Side-chain edits in a minibinder for an Alistipes antioxidant protein

The target was an alkyl hydroperoxide reductase subunit C/thiol specific antioxidant domain-containing protein from Alistipes, or possibly one domain of it. Its site combined loops with stretches of helix and strand.

Target sequence: MGYNRILKPVIFSTPTNEKIDLSEFEGRYIILLFWDACSSKDQNILSDLQILYDKIKTEKDVSLYAVYVWTPNENKLAIIDEISHSFPCLYTARNGYTTTILGVTKYPTMLILNKKSEIIYNGKFTLNALSCIK

Starting binder, 94 residues: MNEQEIFVLEGFFEEIKEILKKKGIYNEEKFEKFKKEAKERIEKSPEFRKKLEEIRKKYELGELDESEYHYNINVLLIEFLEEDMKNLEKELRQ

Modelled complex:
Amino acid sequence: MGYNRILKPVIFSTPTNEKIDLSEFEGRYIILLFWDACSSKDQNILSDLQILYDKIKTEKDVSLYAVYVWTPNENKLAIIDEISHSFPCLYTARNGYTTTILGVTKYPTMLILNKKSEIIYNGKFTLNALSCIK
Amino acid sequence: MNEQEIFVLEGFFEEIKEILKKKGIYNEEKFEKFKKEAKERIEKSPEFRKKLEEIRKKYELGELDESEYHYNINVLLIEFLEEDMKNLEKELRQ
């Protein structure tokens, strides 16, 4: 599973437990920030994510999703609720099939996919990664 | 397999099920057969056991954190079950 290809379909859940396939957004740059409960302790990440979202939210061909990774035994949803108010959120299993085929092993991790659904960035969350778009 | 590893395996199967449902080809009888046969192949494979034990040892020695441990198990599963998943999809599309 490499950075330059994404296996289809890639399934995420919405906050209402609807299943969406990432391929439904082909033709767009997609920014995914994978994060978990431990990542939520880093308030700089949340502030930087808000800056990123505010910067790109009016772009027609760029979308951002915060992807919360969870396990079945997690009962805390307060952070999820707060974040879903600030920016679009999706959910996936922590360290499961989906994160594996996307090459995500650490949290937080930022992925950027180009308009052909190819991974063009996989690494630390940074605003400098926006240089990969275009 | 220990409890944590079984949890990873069950999660792997659940995500495959969701993929098949999204593709519109999911069949419960065929999927349950695939799952049973995959588990039997895993249980009976010395090669799988050796590779899993190597991953587990690295985790126990602190060379892998929990996320890397689960990631490596999933890579092993994808590689080991590649043909099984191809055959399942072929059967589901007939």
């Amino acid at each position: 599973m490499g950075y330059n290809r994404i296996l289809k379909p890639v399934i995420f859940s919405t906050p209402t437990n609807e299943k969406i396939d990432l391929s439904e957004f082909e033709g767009r740059y997609i920014i995914l920030l994978f994060w978990d409960a431990c990542s939520s302790k880093d308030q700089n990440i949340l502030s930087d994510l808000q800056i990123l979202y505010d910067k790109i939210k009016t772009e027609k061909d760029v979308s951002l999703y915060a992807v919360y990774v969870w396990t079945p035994n997690e009962n805390k949803l307060a952070i999820i609720d707060e974040i879903s108010h600030s920016f679009p959120c999706l959910y996936t299993a922590r360290n499961g099939y989906t994160t594996t085929i996307l090459g995500v092993t650490k949290y937080p991790t930022m992925l950027i996919l180009n308009k052909k659904s190819e991974i063009i960035y996989n690494g630390k969350f940074t605003l400098n990664a926006l240089s990969c778009i275009k | 397999m220990n409890e944590q590893e079984i949890f990873v395996l069950e999660g792997f199967f659940e995500e495959i099920k969701e993929i098949l449902k999204k593709k519109g080809i999911y069949n419960e009888e065929k999927f349950e057969k695939f799952k049973k046969e995959a588990k039997e192949r895993i249980e009976k494979s010395p090669e799988f056991r050796k590779k899993l034990e190597e991953i587990r040892k690295k985790y126990e020695l602190g060379e892998l954190d929990e996320s890397e441990y689960h990631y490596n198990i999933n890579v092993l599963l994808i590689e080991f079950l590649e043909e099984d998943m191809k055959n399942l999809e072929k059967e589901l599309r007939q």

The binder initially laid helix 1 against target P9, I11 and Y97, and helix 4 along the target stretch from N95 to K106. All structures and effects on binding described here were inferred by computation, and none was observed in an experiment.

1. The first variant carried I19T in binder helix 1, where the isoleucine had rested on target P9 and Y97. It came out far behind the start in the prediction. No reliable bound arrangement emerged. Threonine keeps a branched shape but adds a hydroxyl, which probably suited these nonpolar rings poorly.

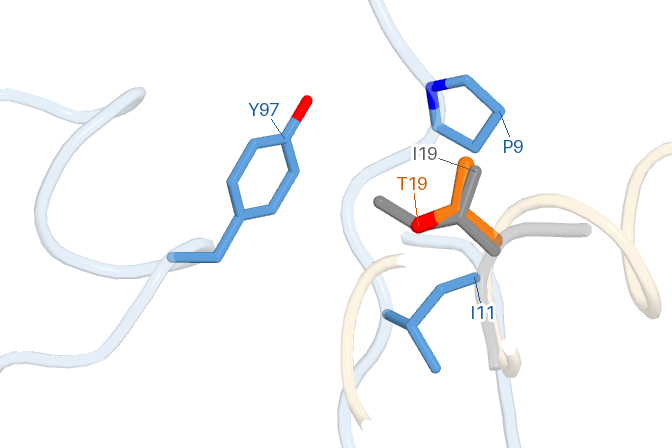
I19T is shown with the old side chain in gray, the new one in orange, and target P9, I11 and Y97 in blue. Only one of the repeated predictions is pictured each time, with dashes for its possible hydrogen bonds; the description keeps to bonds found in a majority of the models.

2. E18F replaced a helix 1 glutamate that only grazed target K19. The prediction put this variant far behind the start, and the binder could not be placed with confidence. So slight a contact hardly explained the result, though losing a negative charge near the lysine may have contributed.

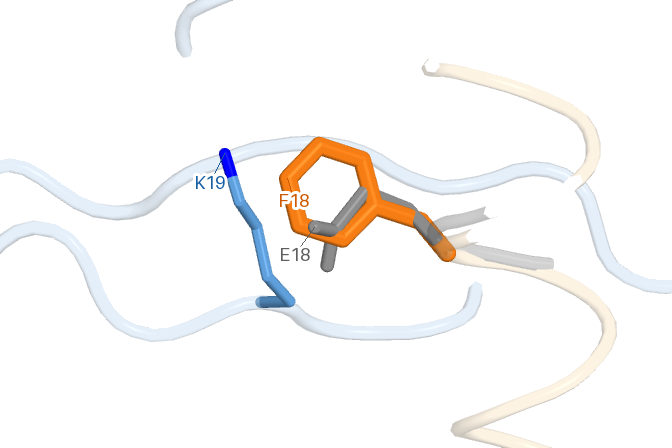
Binder edit E18F is shown beside target K19.

3. K22Y changed a helix 1 lysine that lay against target I11 and D21 and formed a salt bridge with target E24. This variant came out far ahead in the prediction and became the best design so far. The tyrosine still met target I11 and D21, added K19 and hydrogen-bonded to E24, while binder I19 gained contact with target I11. The ring probably covered this strand surface better while its hydroxyl preserved a polar link.

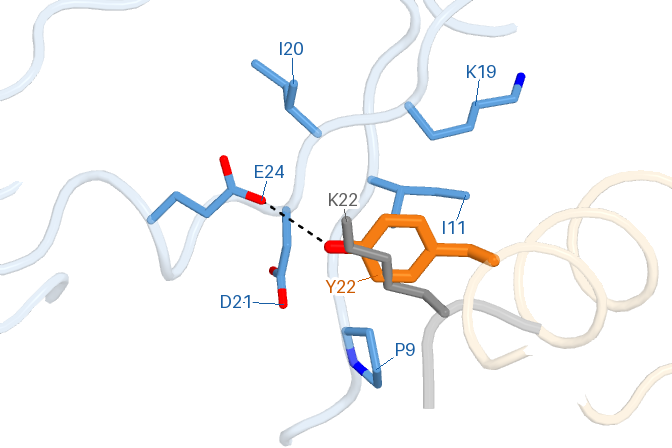
K22Y is shown with target I11, K19, D21 and E24.

4. With Y22 carried forward, I78A shortened a helix 4 side chain that touched target Y97 and T100. The variant fell far behind in the prediction and had no dependable placement on the target. Alanine was presumably too short to fill the space beside those residues.

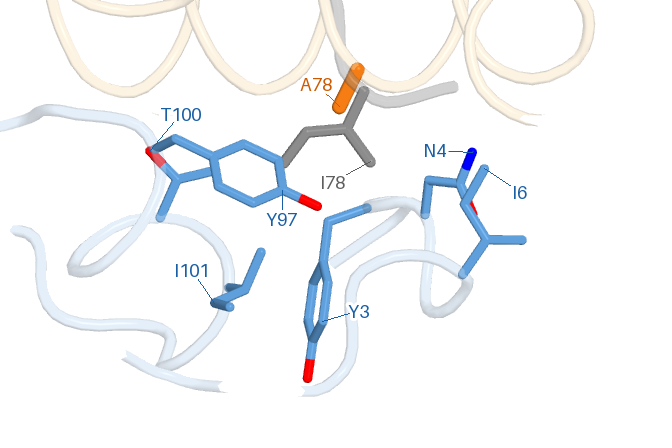
I78A is shown near target Y97, T100 and I101.

5. In helix 1, F12V replaced a phenylalanine that leaned on target Y97. The prediction left it far behind the best design so far. The modelled complex was too uncertain to interpret, but valine likely lacked the reach and broad face that the phenylalanine had offered the tyrosine.

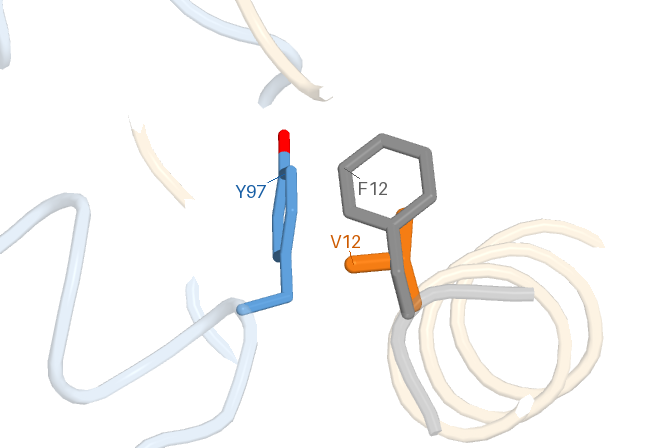
F12V is shown next to target Y97.

6. Y71L exchanged a helix 4 tyrosine that lay across target T100, G103 and T105. This variant finished far behind in the prediction. Leucine still touched the threonines but missed G103. A flat ring can lie close to the backbone at a glycine, a fit that the shorter, branched leucine probably could not reproduce.

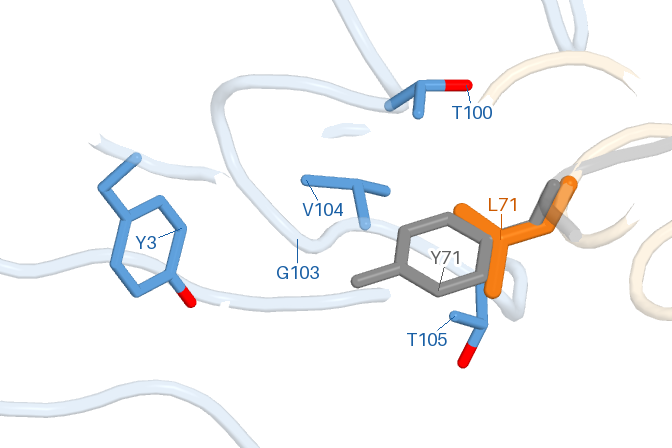
Y71L is shown with target T100, G103 and T105.

7. K23W put tryptophan in place of a helix 1 lysine that contacted target P9. It came out behind in the prediction. Tryptophan also met P9 but found no new partner, and binder I19 lost contact with target I11. The bulky ring may have disturbed the neighbouring packing.

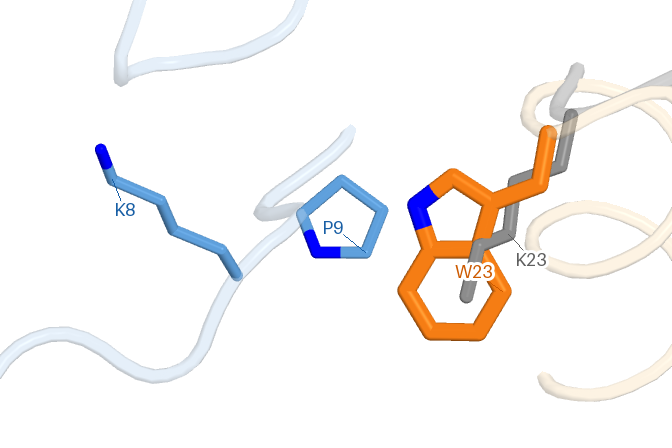
K23W is shown beside target K8 and P9.

8. E15Y altered a helix 1 glutamate that sat against target G96 and Y97, hydrogen-bonding to the backbone of Y97 and T98 and to the T98 side chain. In the prediction, the variant landed far behind. Tyrosine kept the bond to the T98 side chain and made one to the target I11 backbone, but the original backbone bonds disappeared. Binder I16 and I19 left target Y97, and I19 also left I11, although binder M85 reached target L7. A carboxylate probably suited the backbone NH groups of this target helix in a way that a large ring could not.

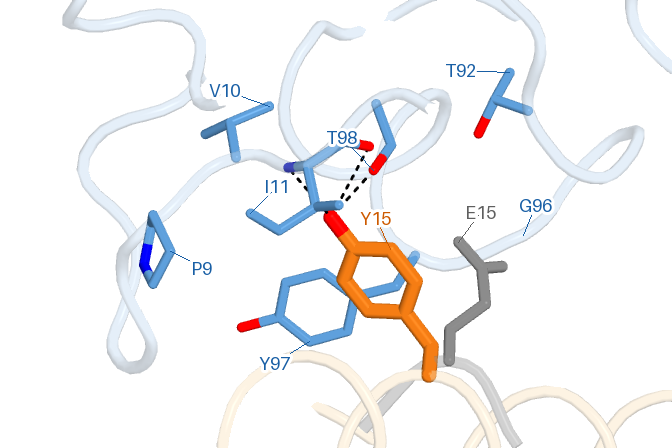
E15Y is shown among target I11, G96, Y97 and T98.

9. K86M changed a helix 4 lysine that had no lasting contact with the target. The variant came out about level in the prediction, and the edit was not kept. Methionine likewise found no stable partner, although binder M85 now touched target I6. Position 86 seemed to lie outside the working interface.

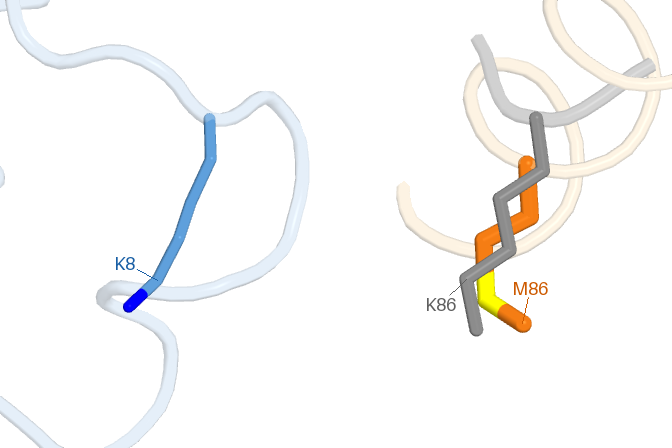
K86M is shown with target K8.

10. I19Y replaced the helix 1 isoleucine, which at this stage touched target I11 and Y97. The prediction placed it far behind the best design so far, with no trustworthy bound structure. Tyrosine was probably too large for the space between the helix and the target.

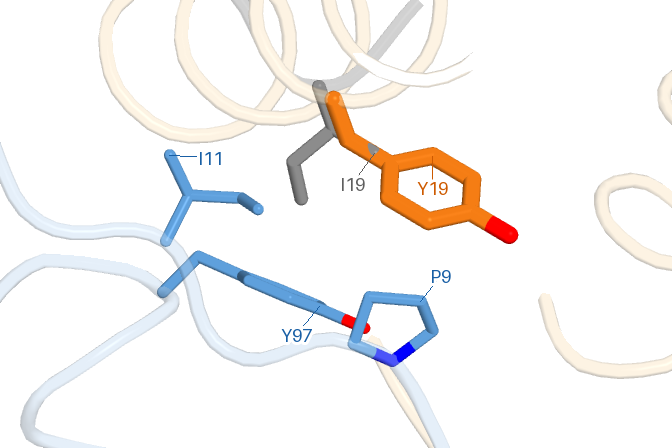
I19Y is shown near target P9, I11 and Y97.

11. K23Q substituted glutamine for the helix 1 lysine beside target P9. This variant came out ahead in the prediction and became the best design so far. Glutamine stayed on P9, while in helix 4 binder E82 and M85 gained contact with target I6, and binder E89 with target L7. A modestly sized neutral residue may have let the binder settle nearer the target's N-terminal loop, though the local contact alone did not explain the gain.

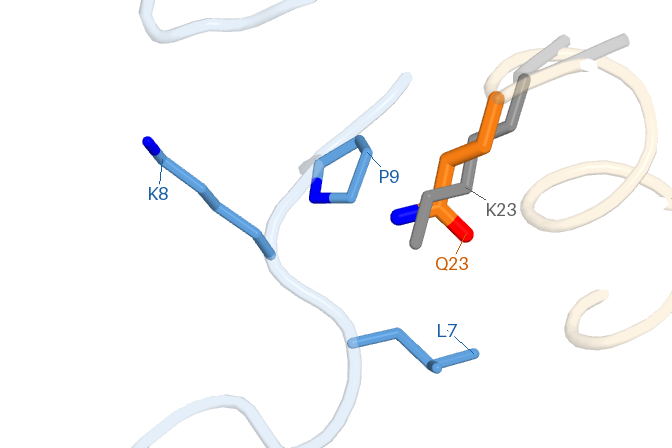
K23Q is shown with target L7, K8 and P9.

12. On the design now carrying Y22 and Q23, I78A trimmed the helix 4 isoleucine lying against target Y97 and T100. It ended far behind in the prediction. Alanine made no persistent contact, and binder I19, E82 and E89 parted from target I11, I6 and L7, respectively. The larger side chain apparently helped to seat both helices.

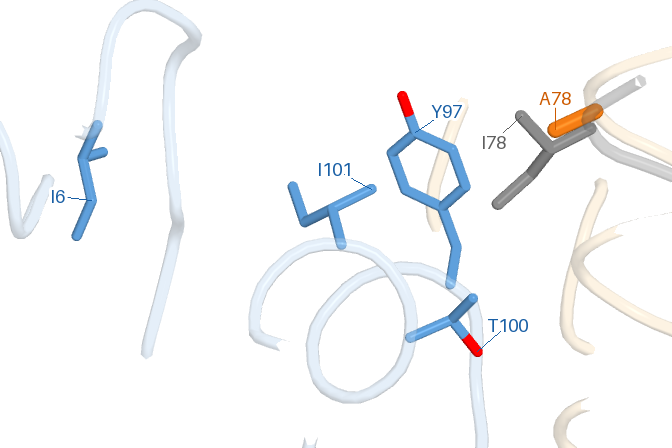
I78A is shown with target I6, Y97, T100 and I101.

13. I19G removed a helix 1 side chain that by now nestled among target L7, P9, I11 and Y97. The variant trailed far behind in the prediction. Glycine merely brushed P9 and I11, binder I16 lost target L7, and binder E82 and M85 lost target I6. The edit likely left a hydrophobic gap and may also have loosened the helix.

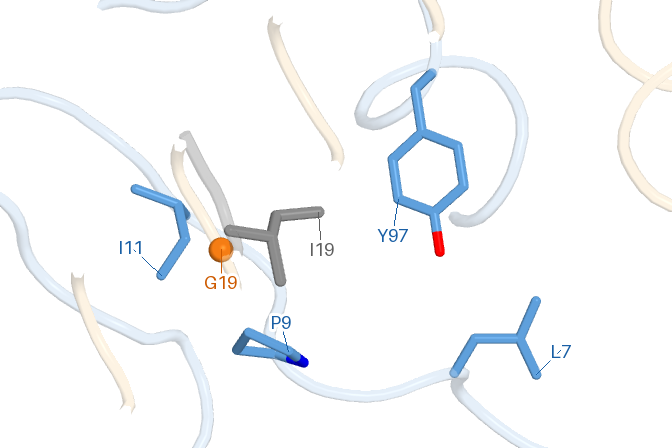
I19G is shown among target L7, P9, I11 and Y97.

14. Y22K restored lysine in helix 1, where tyrosine had covered target P9, I11, K19 and D21 and hydrogen-bonded to E24. The prediction set this variant far behind. Lysine touched target I11, K19 and I20, bonded to the K19 backbone and formed a salt bridge with E24, and binder Y71 reached target Y3. Position 22 no longer met P9 or D21, however, suggesting that the new polar links could not replace the ring's coverage.

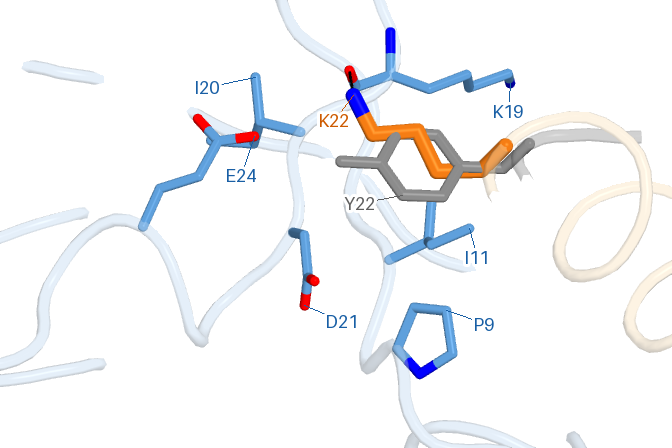
Y22K is shown with target P9, I11, K19, I20, D21 and E24.

15. Y22I put isoleucine in place of the same tyrosine, which spanned the target surface from P9 to E24. It came out far behind in the prediction. Isoleucine retained only target I11 and K19, while binder I19 lost target I11 and binder H70 lost target N95. Hydrophobicity alone seemed insufficient without the tyrosine's length and hydroxyl.

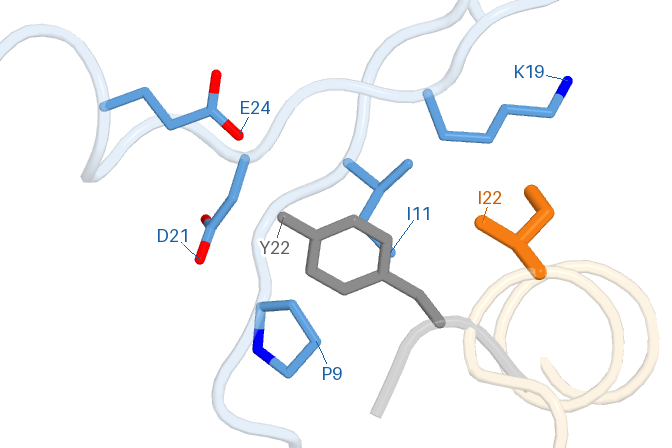
Y22I is shown beside target P9, I11, K19, D21 and E24.

16. E15F replaced the helix 1 glutamate that lay by target G96 and hydrogen-bonded to Y97 and T98. This variant dropped far behind in the prediction. Phenylalanine touched Y97 and T98 without hydrogen bonds, binder I19 lost target I11, and binder N74 lost target G96. As with tyrosine here, ring contact probably could not make up for the missing bonds to that stretch of backbone.

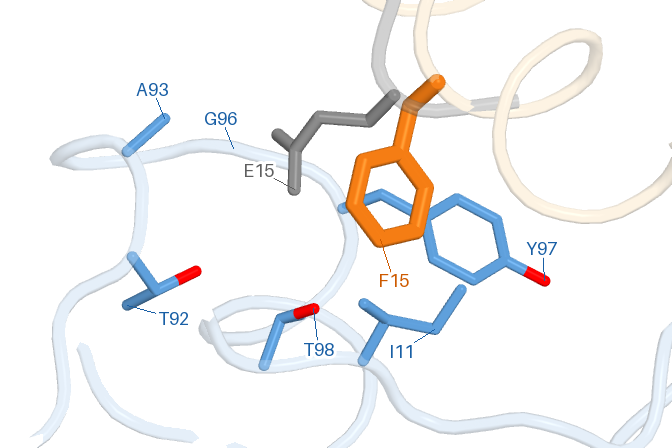
E15F is shown near target I11, G96, Y97 and T98.

17. I19V took one carbon from the helix 1 isoleucine amid target L7, P9, I11 and Y97. The prediction put it roughly level with the best design so far, and isoleucine was retained. Valine touched only L7 and P9. Set beside threonine, tyrosine and glycine, this suggested that a compact, branched, nonpolar side chain mattered more than keeping every contact.

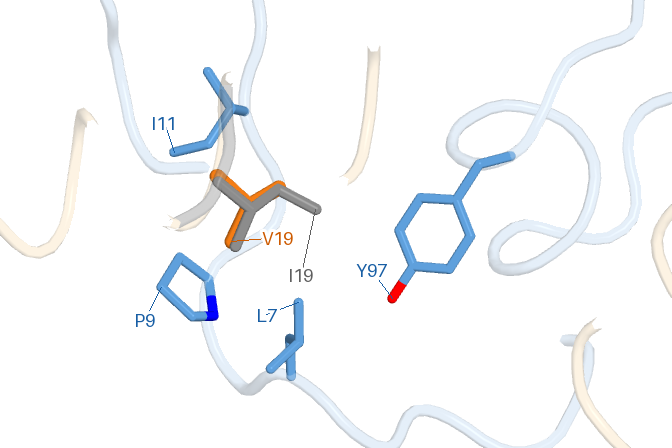
I19V is shown with target L7, P9, I11 and Y97.

The best design overall was variant 11, carrying K22Y and K23Q. It came out far ahead of the start in the prediction, with a confidently modelled interface.

Final sequence: MNEQEIFVLEGFFEEIKEILKYQGIYNEEKFEKFKKEAKERIEKSPEFRKKLEEIRKKYELGELDESEYHYNINVLLIEFLEEDMKNLEKELRQ

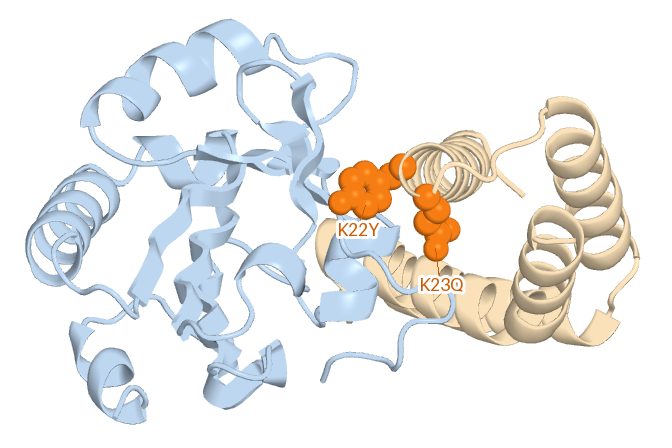
The final complex is shown with the target in pale blue, the binder in pale orange, and the side chains from K22Y and K23Q as orange spheres.

Against this target, the predictions favored nonpolar packing around target Y97, with phenylalanine at binder position 12, isoleucine at 78, and isoleucine or valine at 19 toward target L7 and P9. They preferred glutamate at binder 15 for bonding to the target backbone, tyrosine at 22 for covering the strand surface and reaching target E24, and tyrosine at 71 over target G103. At binder 23, glutamine was favored over lysine and tryptophan. The final model also linked binder D65 and E68 to target K106, binder E66 to target R94, and binder S67 and N74 to target N95, although no variant tested these polar contacts.

The changes to avoid, according to the predictions, were smaller side chains at binder 12, 71 and 78, aromatic rings at 15, lysine or isoleucine at 22, and a polar, bulky or absent side chain at 19. Binder E18 was also favored over phenylalanine, despite its faint contact with the target.